Student: How does a nanobody grip a helical surface where greasy side chains sit among charged ones? The target is an Hpt domain-containing protein from Jiella flava.

Target sequence: MTAQPSKTDLIDAKLRTLTEKFRTSTLGDIERLHEIVRDTDSEVGPRRDGMRRIAHSLAGRAGTFGFPKITAAAAELEDAIVAGQEDLEGLLQRLTAAVESELTTETVTTGG

Starting nanobody: EVQLVESGGGLVQAGGSLRLSCVASGITLSSYVVAWYRQPPGNERDWVATIFRRITLYADSVKGRFTVSRDNAKNTLYLQMNSLEPEDTATYYCWDNRNEIWGQGTLVTVSS

Here is the predicted structure of the unmutated complex.
Amino acid sequence: MTAQPSKTDLIDAKLRTLTEKFRTSTLGDIERLHEIVRDTDSEVGPRRDGMRRIAHSLAGRAGTFGFPKITAAAAELEDAIVAGQEDLEGLLQRLTAAVESELTTETVTTGG
Amino acid sequence: EVQLVESGGGLVQAGGSLRLSCVASGITLSSYVVAWYRQPPGNERDWVATIFRRITLYADSVKGRFTVSRDNAKNTLYLQMNSLEPEDTATYYCWDNRNEIWGQGTLVTVSS
Repeated sequence: MTAQPSKTDLIDAKLRTLTEKFRTSTLGDIERLHEIVRDTDSEVGPRRDGMRRIAHSLAGRAGTFGFPKITAAAAELEDAIVAGQEDLEGLLQRLTAAVESELTTETVTTGG
Repeated sequence: EVQLVESGGGLVQAGGSLRLSCVASGITLSSYVVAWYRQPPGNERDWVATIFRRITLYADSVKGRFTVSRDNAKNTLYLQMNSLEPEDTATYYCWDNRNEIWGQGTLVTVSS
């Protein structure tokens, strides 16, 4: 049974929670990006702006949490949107692969 | 309307196994981020596992013991829980990230 947590234990638990939230929110971002790319009914401008904002935010957060492949792929997607590139599906697939690579198997160095 | 219904909870002895189900309606699980959370008595909800496409993520406390999976034909999310410990006692919730909807929960009690 866990003993009363120390200040260090509480900080570690908070950081673990933030990392877990980042992982889940990243999958949500990828889900949303795939939806937007498939949506041919909505206006192009708002759709592209929505994708740009997601990619920008994801690149920043992934950089903060130390995920360089996700950071790079998200930045490439953002840059392509800003540059007016119309076919974004390939870049989205690359970003999805980066997420799978970096989030599915992180460093497992303890106990086992 | 989107609805998630968890089932499969119950009383189980430590070391035992249990499989939870979450039946979804109003969304197609294969395209969305879906997660399991749990709320131990008197505590906050803790993230357990997430599935999106072929990507699965697990909290460190359950990695190696719990497996999330999906049956697309039944639009159902599963959580296979093995090597259960008293610390796994909680109400387990299914979470739909897109609609931000929780199920009603299913109680798992692990006796020592």

Tutor: It has to cover the hydrophobic patch while satisfying the charges around it. All structures and outcomes here are computed by prediction, not measured. Numbering is sequential along each chain, with no antibody scheme.

Initially, the binder's CDR2 residues Phe52, Ile55 and Leu57 surround target Leu27, while Arg98 in CDR3 pairs with target Glu35. Each mutant is built on and compared with the baseline, the best design so far.

Student: Does the binder gain binding from Arg53→Thr, Leu57→Ile and Asn97→Asp?

Tutor: No, it is predicted to lose binding. Arg53 originally hydrogen-bonds to target His34, and Asp97 brings negative charge near target Glu31. The mutant has no reliable pose, so the cause is unclear.

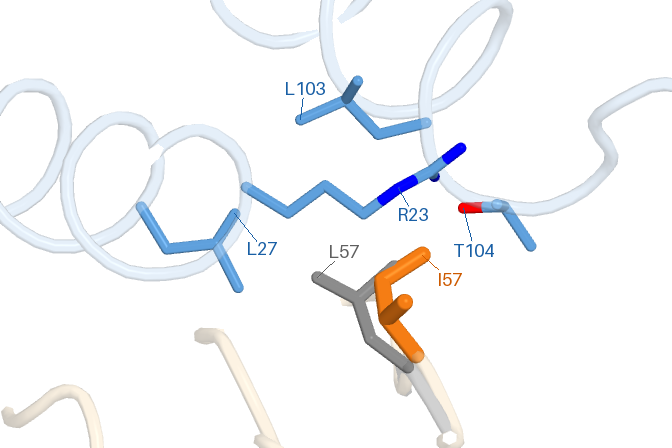
Leu57→Ile overlaid on the baseline pose near target Arg23, Leu27 and Leu103, with the old side chain gray, the new orange and target residues blue. Here and below, any dashes link polar atoms that lie close in one sampled model; the text goes by what most predictions agree on, which may be fewer bonds.

Student: Would it bind better or worse after Tyr32→Lys, Phe52→Asn and Leu57→Asn?

Tutor: Worse, apparently, with no dependable predicted pose. Tyr32 normally lies against target Glu31, and the two asparagines probably cover target Leu27 poorly.

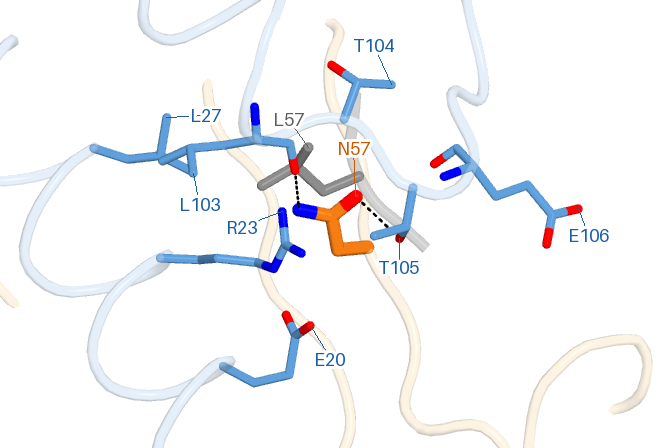
Leu57→Asn beside target Arg23, Leu27 and Leu103.

Student: Do Ser31→Lys, Phe52→Asn and Leu57→His hurt?

Tutor: Yes, predicted binding suffers and the pose is uncertain. Lysine in CDR1 could suit target Glu31, which serine only grazes, but two hydrophobic contacts again turn polar.

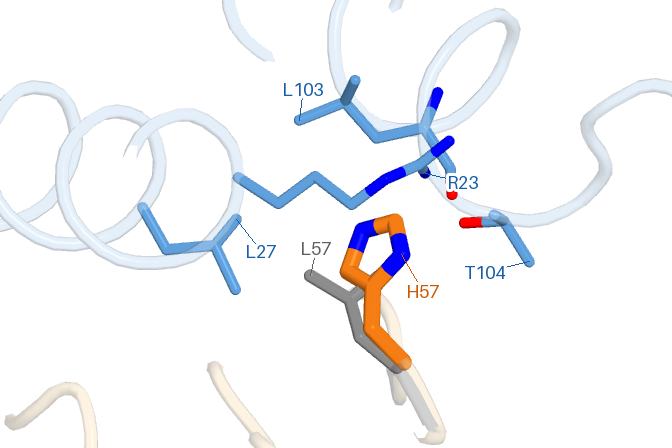
Leu57→His overlaid on the baseline pose near target Arg23, Leu27 and Leu103.

Student: Estimate the effect of Ser31→Gln, Phe52→Ser, Ile55→Leu and Leu57→Ala.

Tutor: They likely impair binding. No trustworthy pose emerges, but serine and alanine plausibly leave gaps over target Leu27, Ile30 and Leu103.

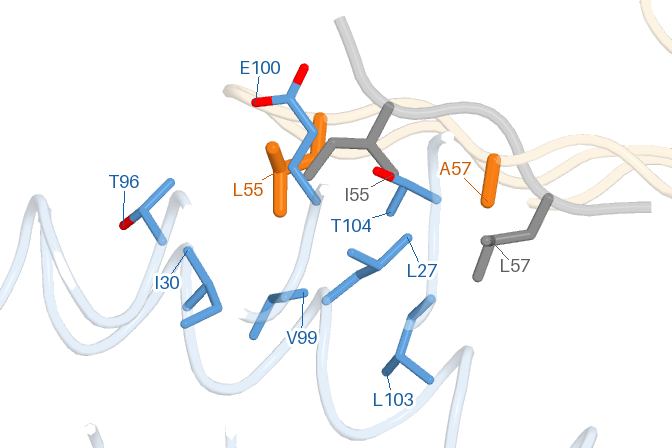
Ile55→Leu and Leu57→Ala near target Leu27, Val99 and Leu103.

Student: Is Arg98→Gln a help, a hindrance or neither?

Tutor: Neither, really, in the prediction, though the pose is doubtful. Removing the charge forfeits the salt bridge to target Glu35 but may ease repulsion from target Arg32.

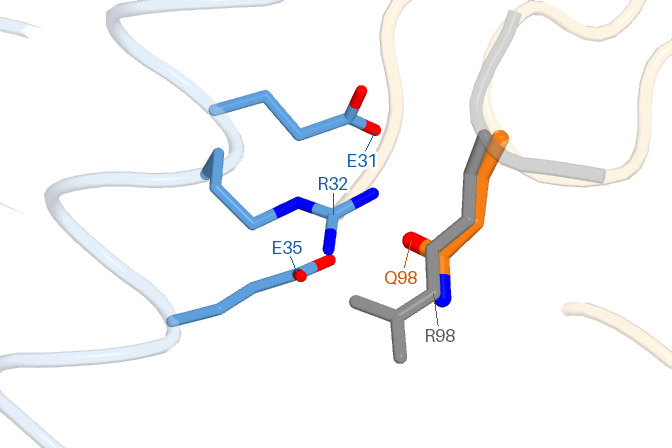
Arg98→Gln near target Glu31, Arg32 and Glu35.

Student: Should Phe52→Leu count as a gain in binding?

Tutor: No, as a predicted loss, without a credible pose. The ring spans target Leu27, Ile30 and Glu31, and leucine, though hydrophobic, may be too small to do so.

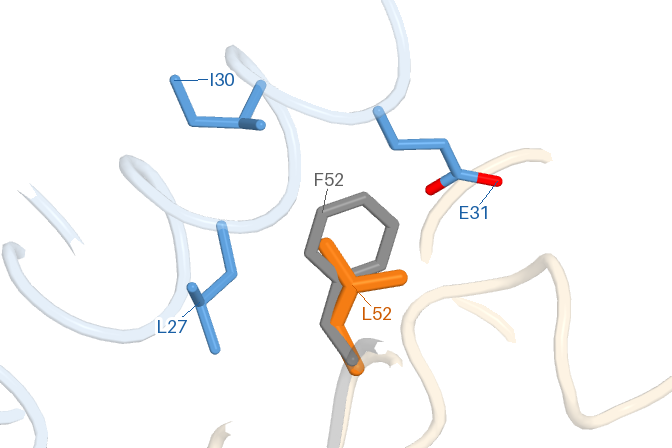
Phe52→Leu beside target Leu27, Ile30 and Glu31.

Student: Better or worse after Ile55→Leu?

Tutor: Predicted worse, with an unresolved pose. Isoleucine rests against target Leu27, Val99 and Glu100. Leucine is the same size, so the position of the branch may matter.

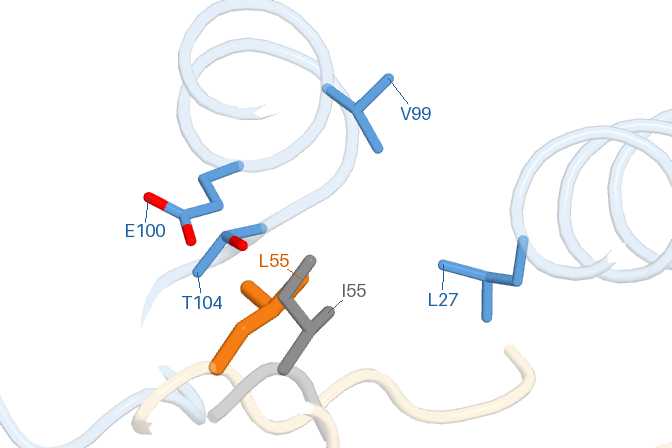
Ile55→Leu beside target Leu27, Val99 and Glu100.

Student: Do Thr50→Ser, Arg53→Tyr and Leu57→Phe hurt?

Tutor: Yes, they are expected to. Thr50 loses a methyl beside target Leu27, and the new rings may crowd the interface, but no firm pose is available to check.

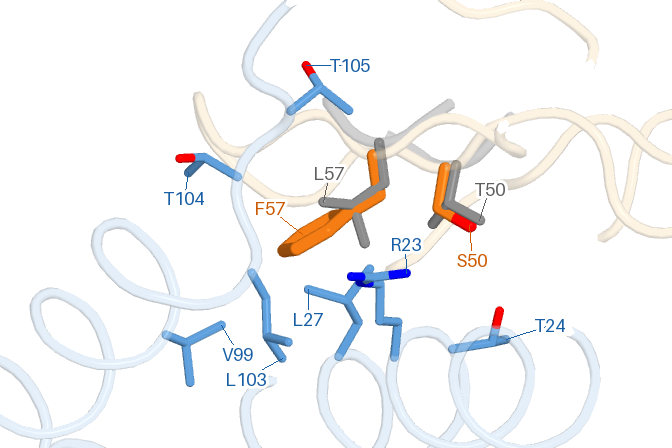
Leu57→Phe and Thr50→Ser near target Arg23, Leu27 and Leu103.

Student: What is your estimate for Asn97→Val, in CDR3?

Tutor: It likely maintains binding. Faint contact with target Gly28 and Glu31 gives way to faint contact with Thr24, and binder Arg98 gains a salt bridge to Glu31. The starting design remains the baseline.

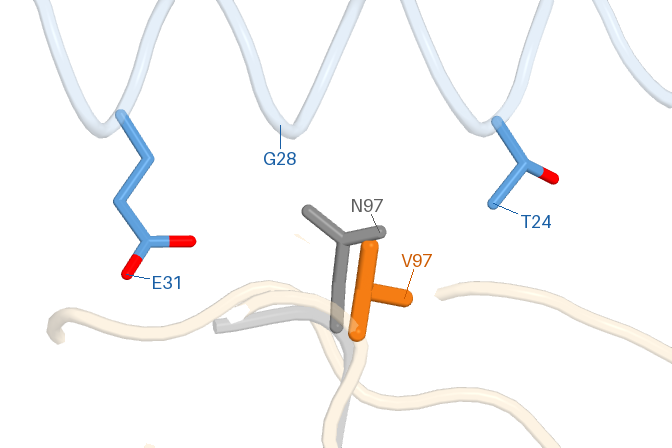
Asn97→Val near target Thr24, Gly28 and Glu31.

Student: Your verdict on Asn97→Gln?

Tutor: A large predicted help, making this the baseline. Glutamine brushes target Thr24 and Gly28, binder Leu57 gains contact with Thr24, and binder Arg98 pairs with target Glu31. Valine also produces that salt bridge, so the longer polar side chain may matter more, although such light contacts hardly explain the size of the gain.

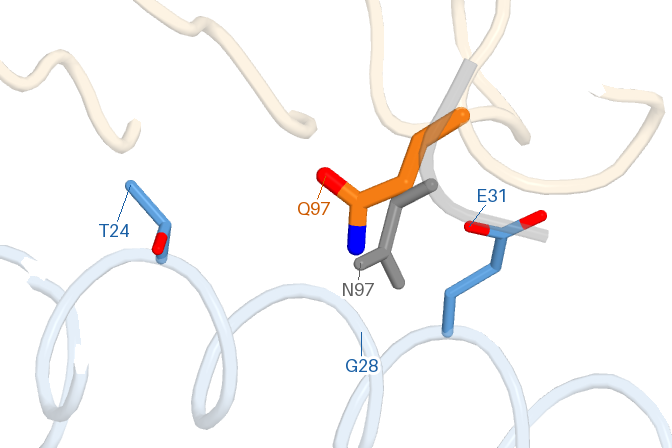
Asn97→Gln near target Thr24, Gly28 and Glu31.

Student: Is Ser31→Arg a gain-of-binding substitution?

Tutor: Yes, binding is predicted to improve, and it is kept. Serine only skims target Glu31 and Arg38, whereas arginine forms a salt bridge with Glu35. Its length and charge seem suited to this acidic stretch.

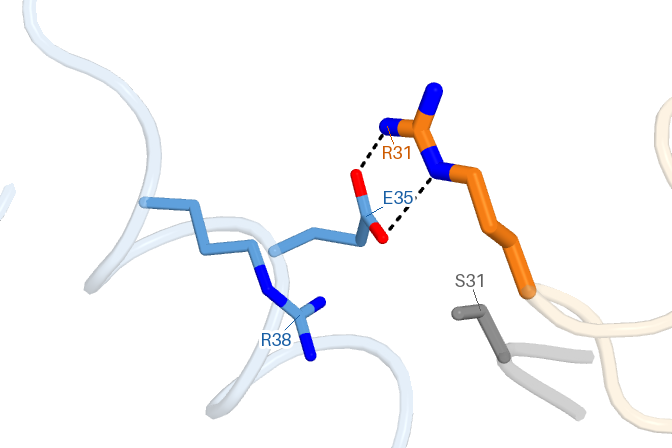
Ser31→Arg near target Glu35 and Arg38.

Student: Better or worse with Arg31→Ala, Arg53→Tyr, Leu57→Ile and Arg98→Lys?

Tutor: Far worse, by prediction, and no pose is convincing. Alanine cannot pair with target Glu35, and the baseline's contacts with target His34, Leu27 and Glu31 are all at risk, so blame cannot be assigned.

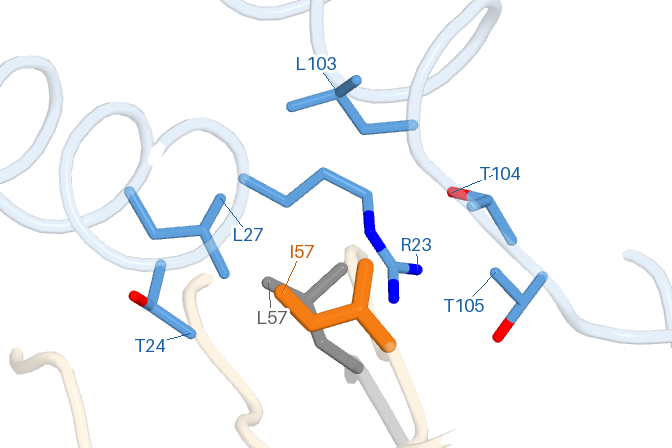
Leu57→Ile beside target Thr24, Leu27 and Leu103.

Student: Do Leu29→Val, Arg31→Lys, Tyr32→Lys and Gln97→His hurt?

Tutor: Yes, modelled binding weakens. Binder position 29 stays off the interface. Lys32 gains salt bridges to target Glu31 and Glu35, but binder positions 31 and 98 lose theirs. His97 lacks the hydrogen bond that Gln97 makes to target Thr24's backbone in this baseline. Binder Trp47 and Leu57 also leave Thr24, though Thr50 bonds to it. The new charge pairs apparently fail to cover the losses.

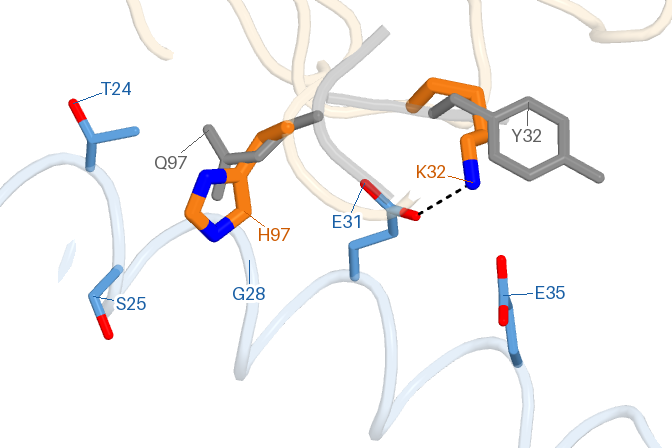
Tyr32→Lys and Gln97→His near target Thr24, Glu31 and Glu35.

Student: Estimate Arg31→Asn, Tyr32→His, Phe52→Tyr and Gln97→Asn.

Tutor: They likely maintain binding, so the baseline stands. Asn31 loses the salt bridge to target Glu35, and His32 only grazes target Glu31. Tyr52 still covers target Leu27 and Ile30, while Asn97 bonds to Glu31 instead of Thr24. The contacts don't clearly show what offsets the losses.

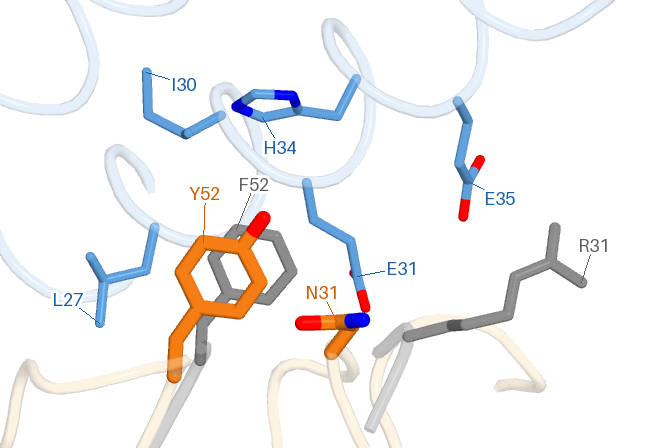
Phe52→Tyr and Arg31→Asn near target Ile30, Glu31 and Glu35.

Student: Help or hindrance: Tyr32→His, Phe52→Tyr, Arg53→Gln and Gln97→His?

Tutor: A predicted help, and all four are carried forward. Tyr52 retains the ring's contacts from target Leu27 to His34. Gln53 gives up a hydrogen bond to His34 but removes a positive charge near target Arg38. His32 and His97 touch only lightly, and binder Arg98 adds contact with target Glu35. Reduced repulsion could contribute, but no substitution is isolated.

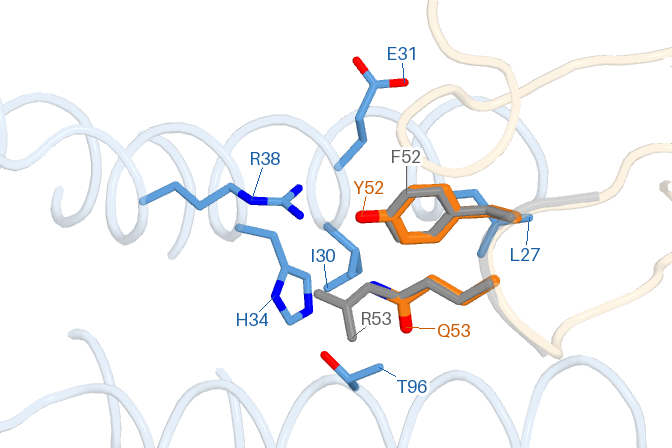
Phe52→Tyr and Arg53→Gln near target Ile30, His34 and Arg38.

Student: Do Arg31→Asn, Tyr52→Phe, Gln53→Arg and His97→Asn give a gain?

Tutor: No, a large predicted loss. Binder positions 31 and 98 lose their salt bridges, Phe52 loses contact with target His34, and Arg53 again sits near target Arg38. Its restored bond to His34, and Asn97's bond to target Glu31, seem insufficient compensation.

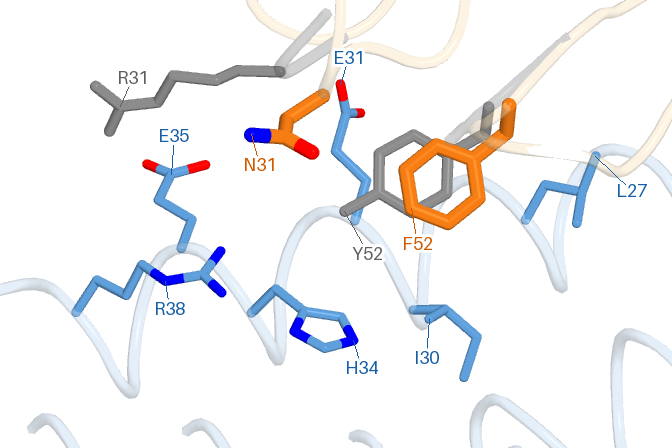
Tyr52→Phe and Arg31→Asn near target His34, Glu35 and Arg38.

Student: Would Ile55→Leu make this baseline better or worse?

Tutor: Worse again, in the prediction. Both residues contact target Leu27 and Glu100, so the contacts don't explain it. Isoleucine's branch near the backbone may fit better.

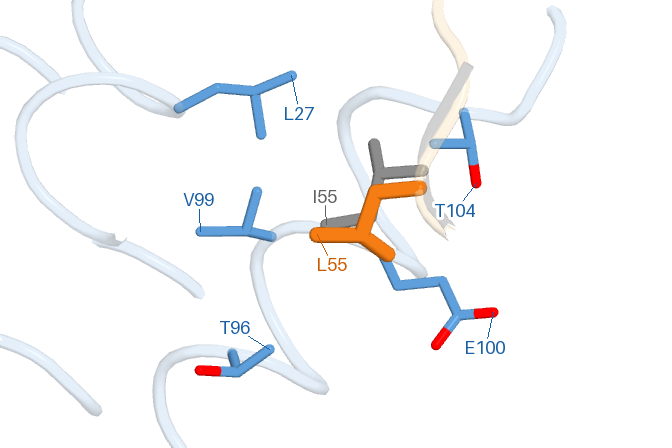
Ile55→Leu beside target Leu27, Val99 and Glu100.

Student: Do Thr28→Asp, Val34→Met and His97→Gln hurt?

Tutor: No, they are predicted to help, and this becomes the baseline. Gln97 restores the hydrogen bond to target Thr24's backbone. Binder Trp47 regains Thr24, and Ile55 reaches target Val99. Binder positions 28 and 34 make no lasting target contact before or after, but could act indirectly, so glutamine cannot take sole credit.

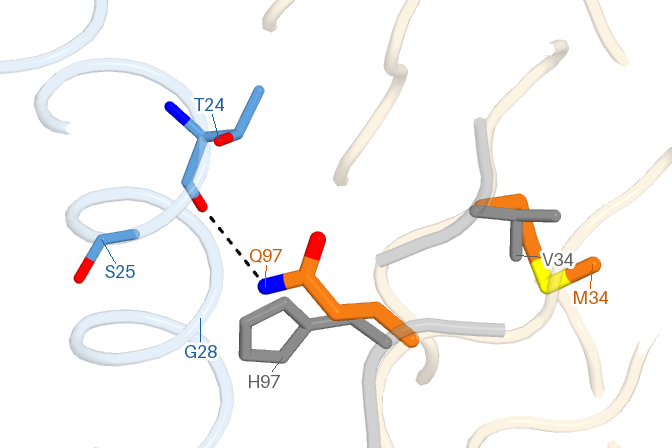
His97→Gln and Val34→Met, with target Thr24, Ser25 and Gly28.

Student: And your estimate for Arg31→Tyr, Val33→Ile and Tyr52→Lys?

Tutor: They likely impair binding severely, with no reliable pose. Tyr31 cannot form the salt bridge to target Glu35, Ile33 adds bulk against target Leu27, and Lys52 replaces the ring over target Ile30 with a charge. Any of these could contribute.

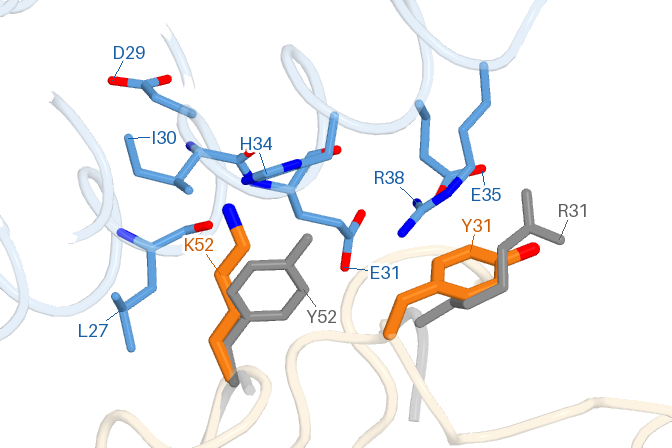
Tyr52→Lys and Arg31→Tyr overlaid on the baseline pose near target Ile30, Glu31 and Glu35.

Student: Which design is best overall?

Tutor: The one carrying Thr28→Asp, Ser31→Arg, Tyr32→His, Val34→Met, Phe52→Tyr, Arg53→Gln and Asn97→Gln. It is predicted to bind far better than the start, with a confidently modelled interface.

Its sequence: EVQLVESGGGLVQAGGSLRLSCVASGIDLSRHVMAWYRQPPGNERDWVATIYQRITLYADSVKGRFTVSRDNAKNTLYLQMNSLEPEDTATYYCWDQRNEIWGQGTLVTVSS

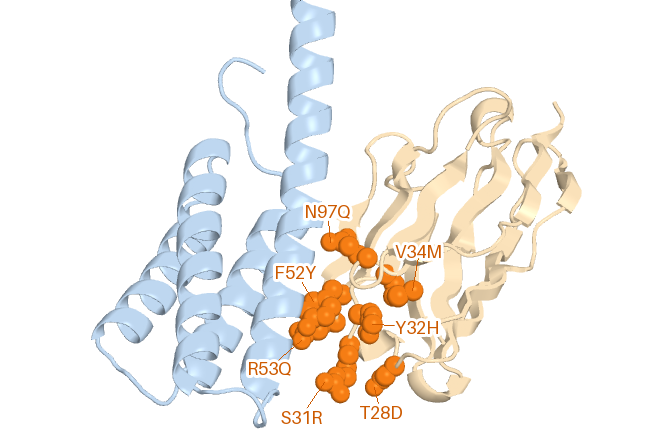
The final complex, with the target pale blue, the binder pale orange and side chains that differ from the start as orange spheres.

Student: So what does this target want from a binder?

Tutor: The predictions favor hydrophobic cover for target Leu27, Ile30, Val99 and Leu103, supplied by binder Val33, an aromatic ring at 52, Ile55 and Leu57. They favor Gln97 reaching the backbone of target Thr24, with binder Trp47 alongside. Arginines at binder 31 and 98 meet the target's Glu31 and Glu35, though the evidence is clearer for 31. A neutral residue at binder 53 may suit target Arg38.

They disfavor leucine at binder 52 or 55. Small or polar replacements for the ring at 52 or for Leu57 also look risky, although those only appear alongside other substitutions.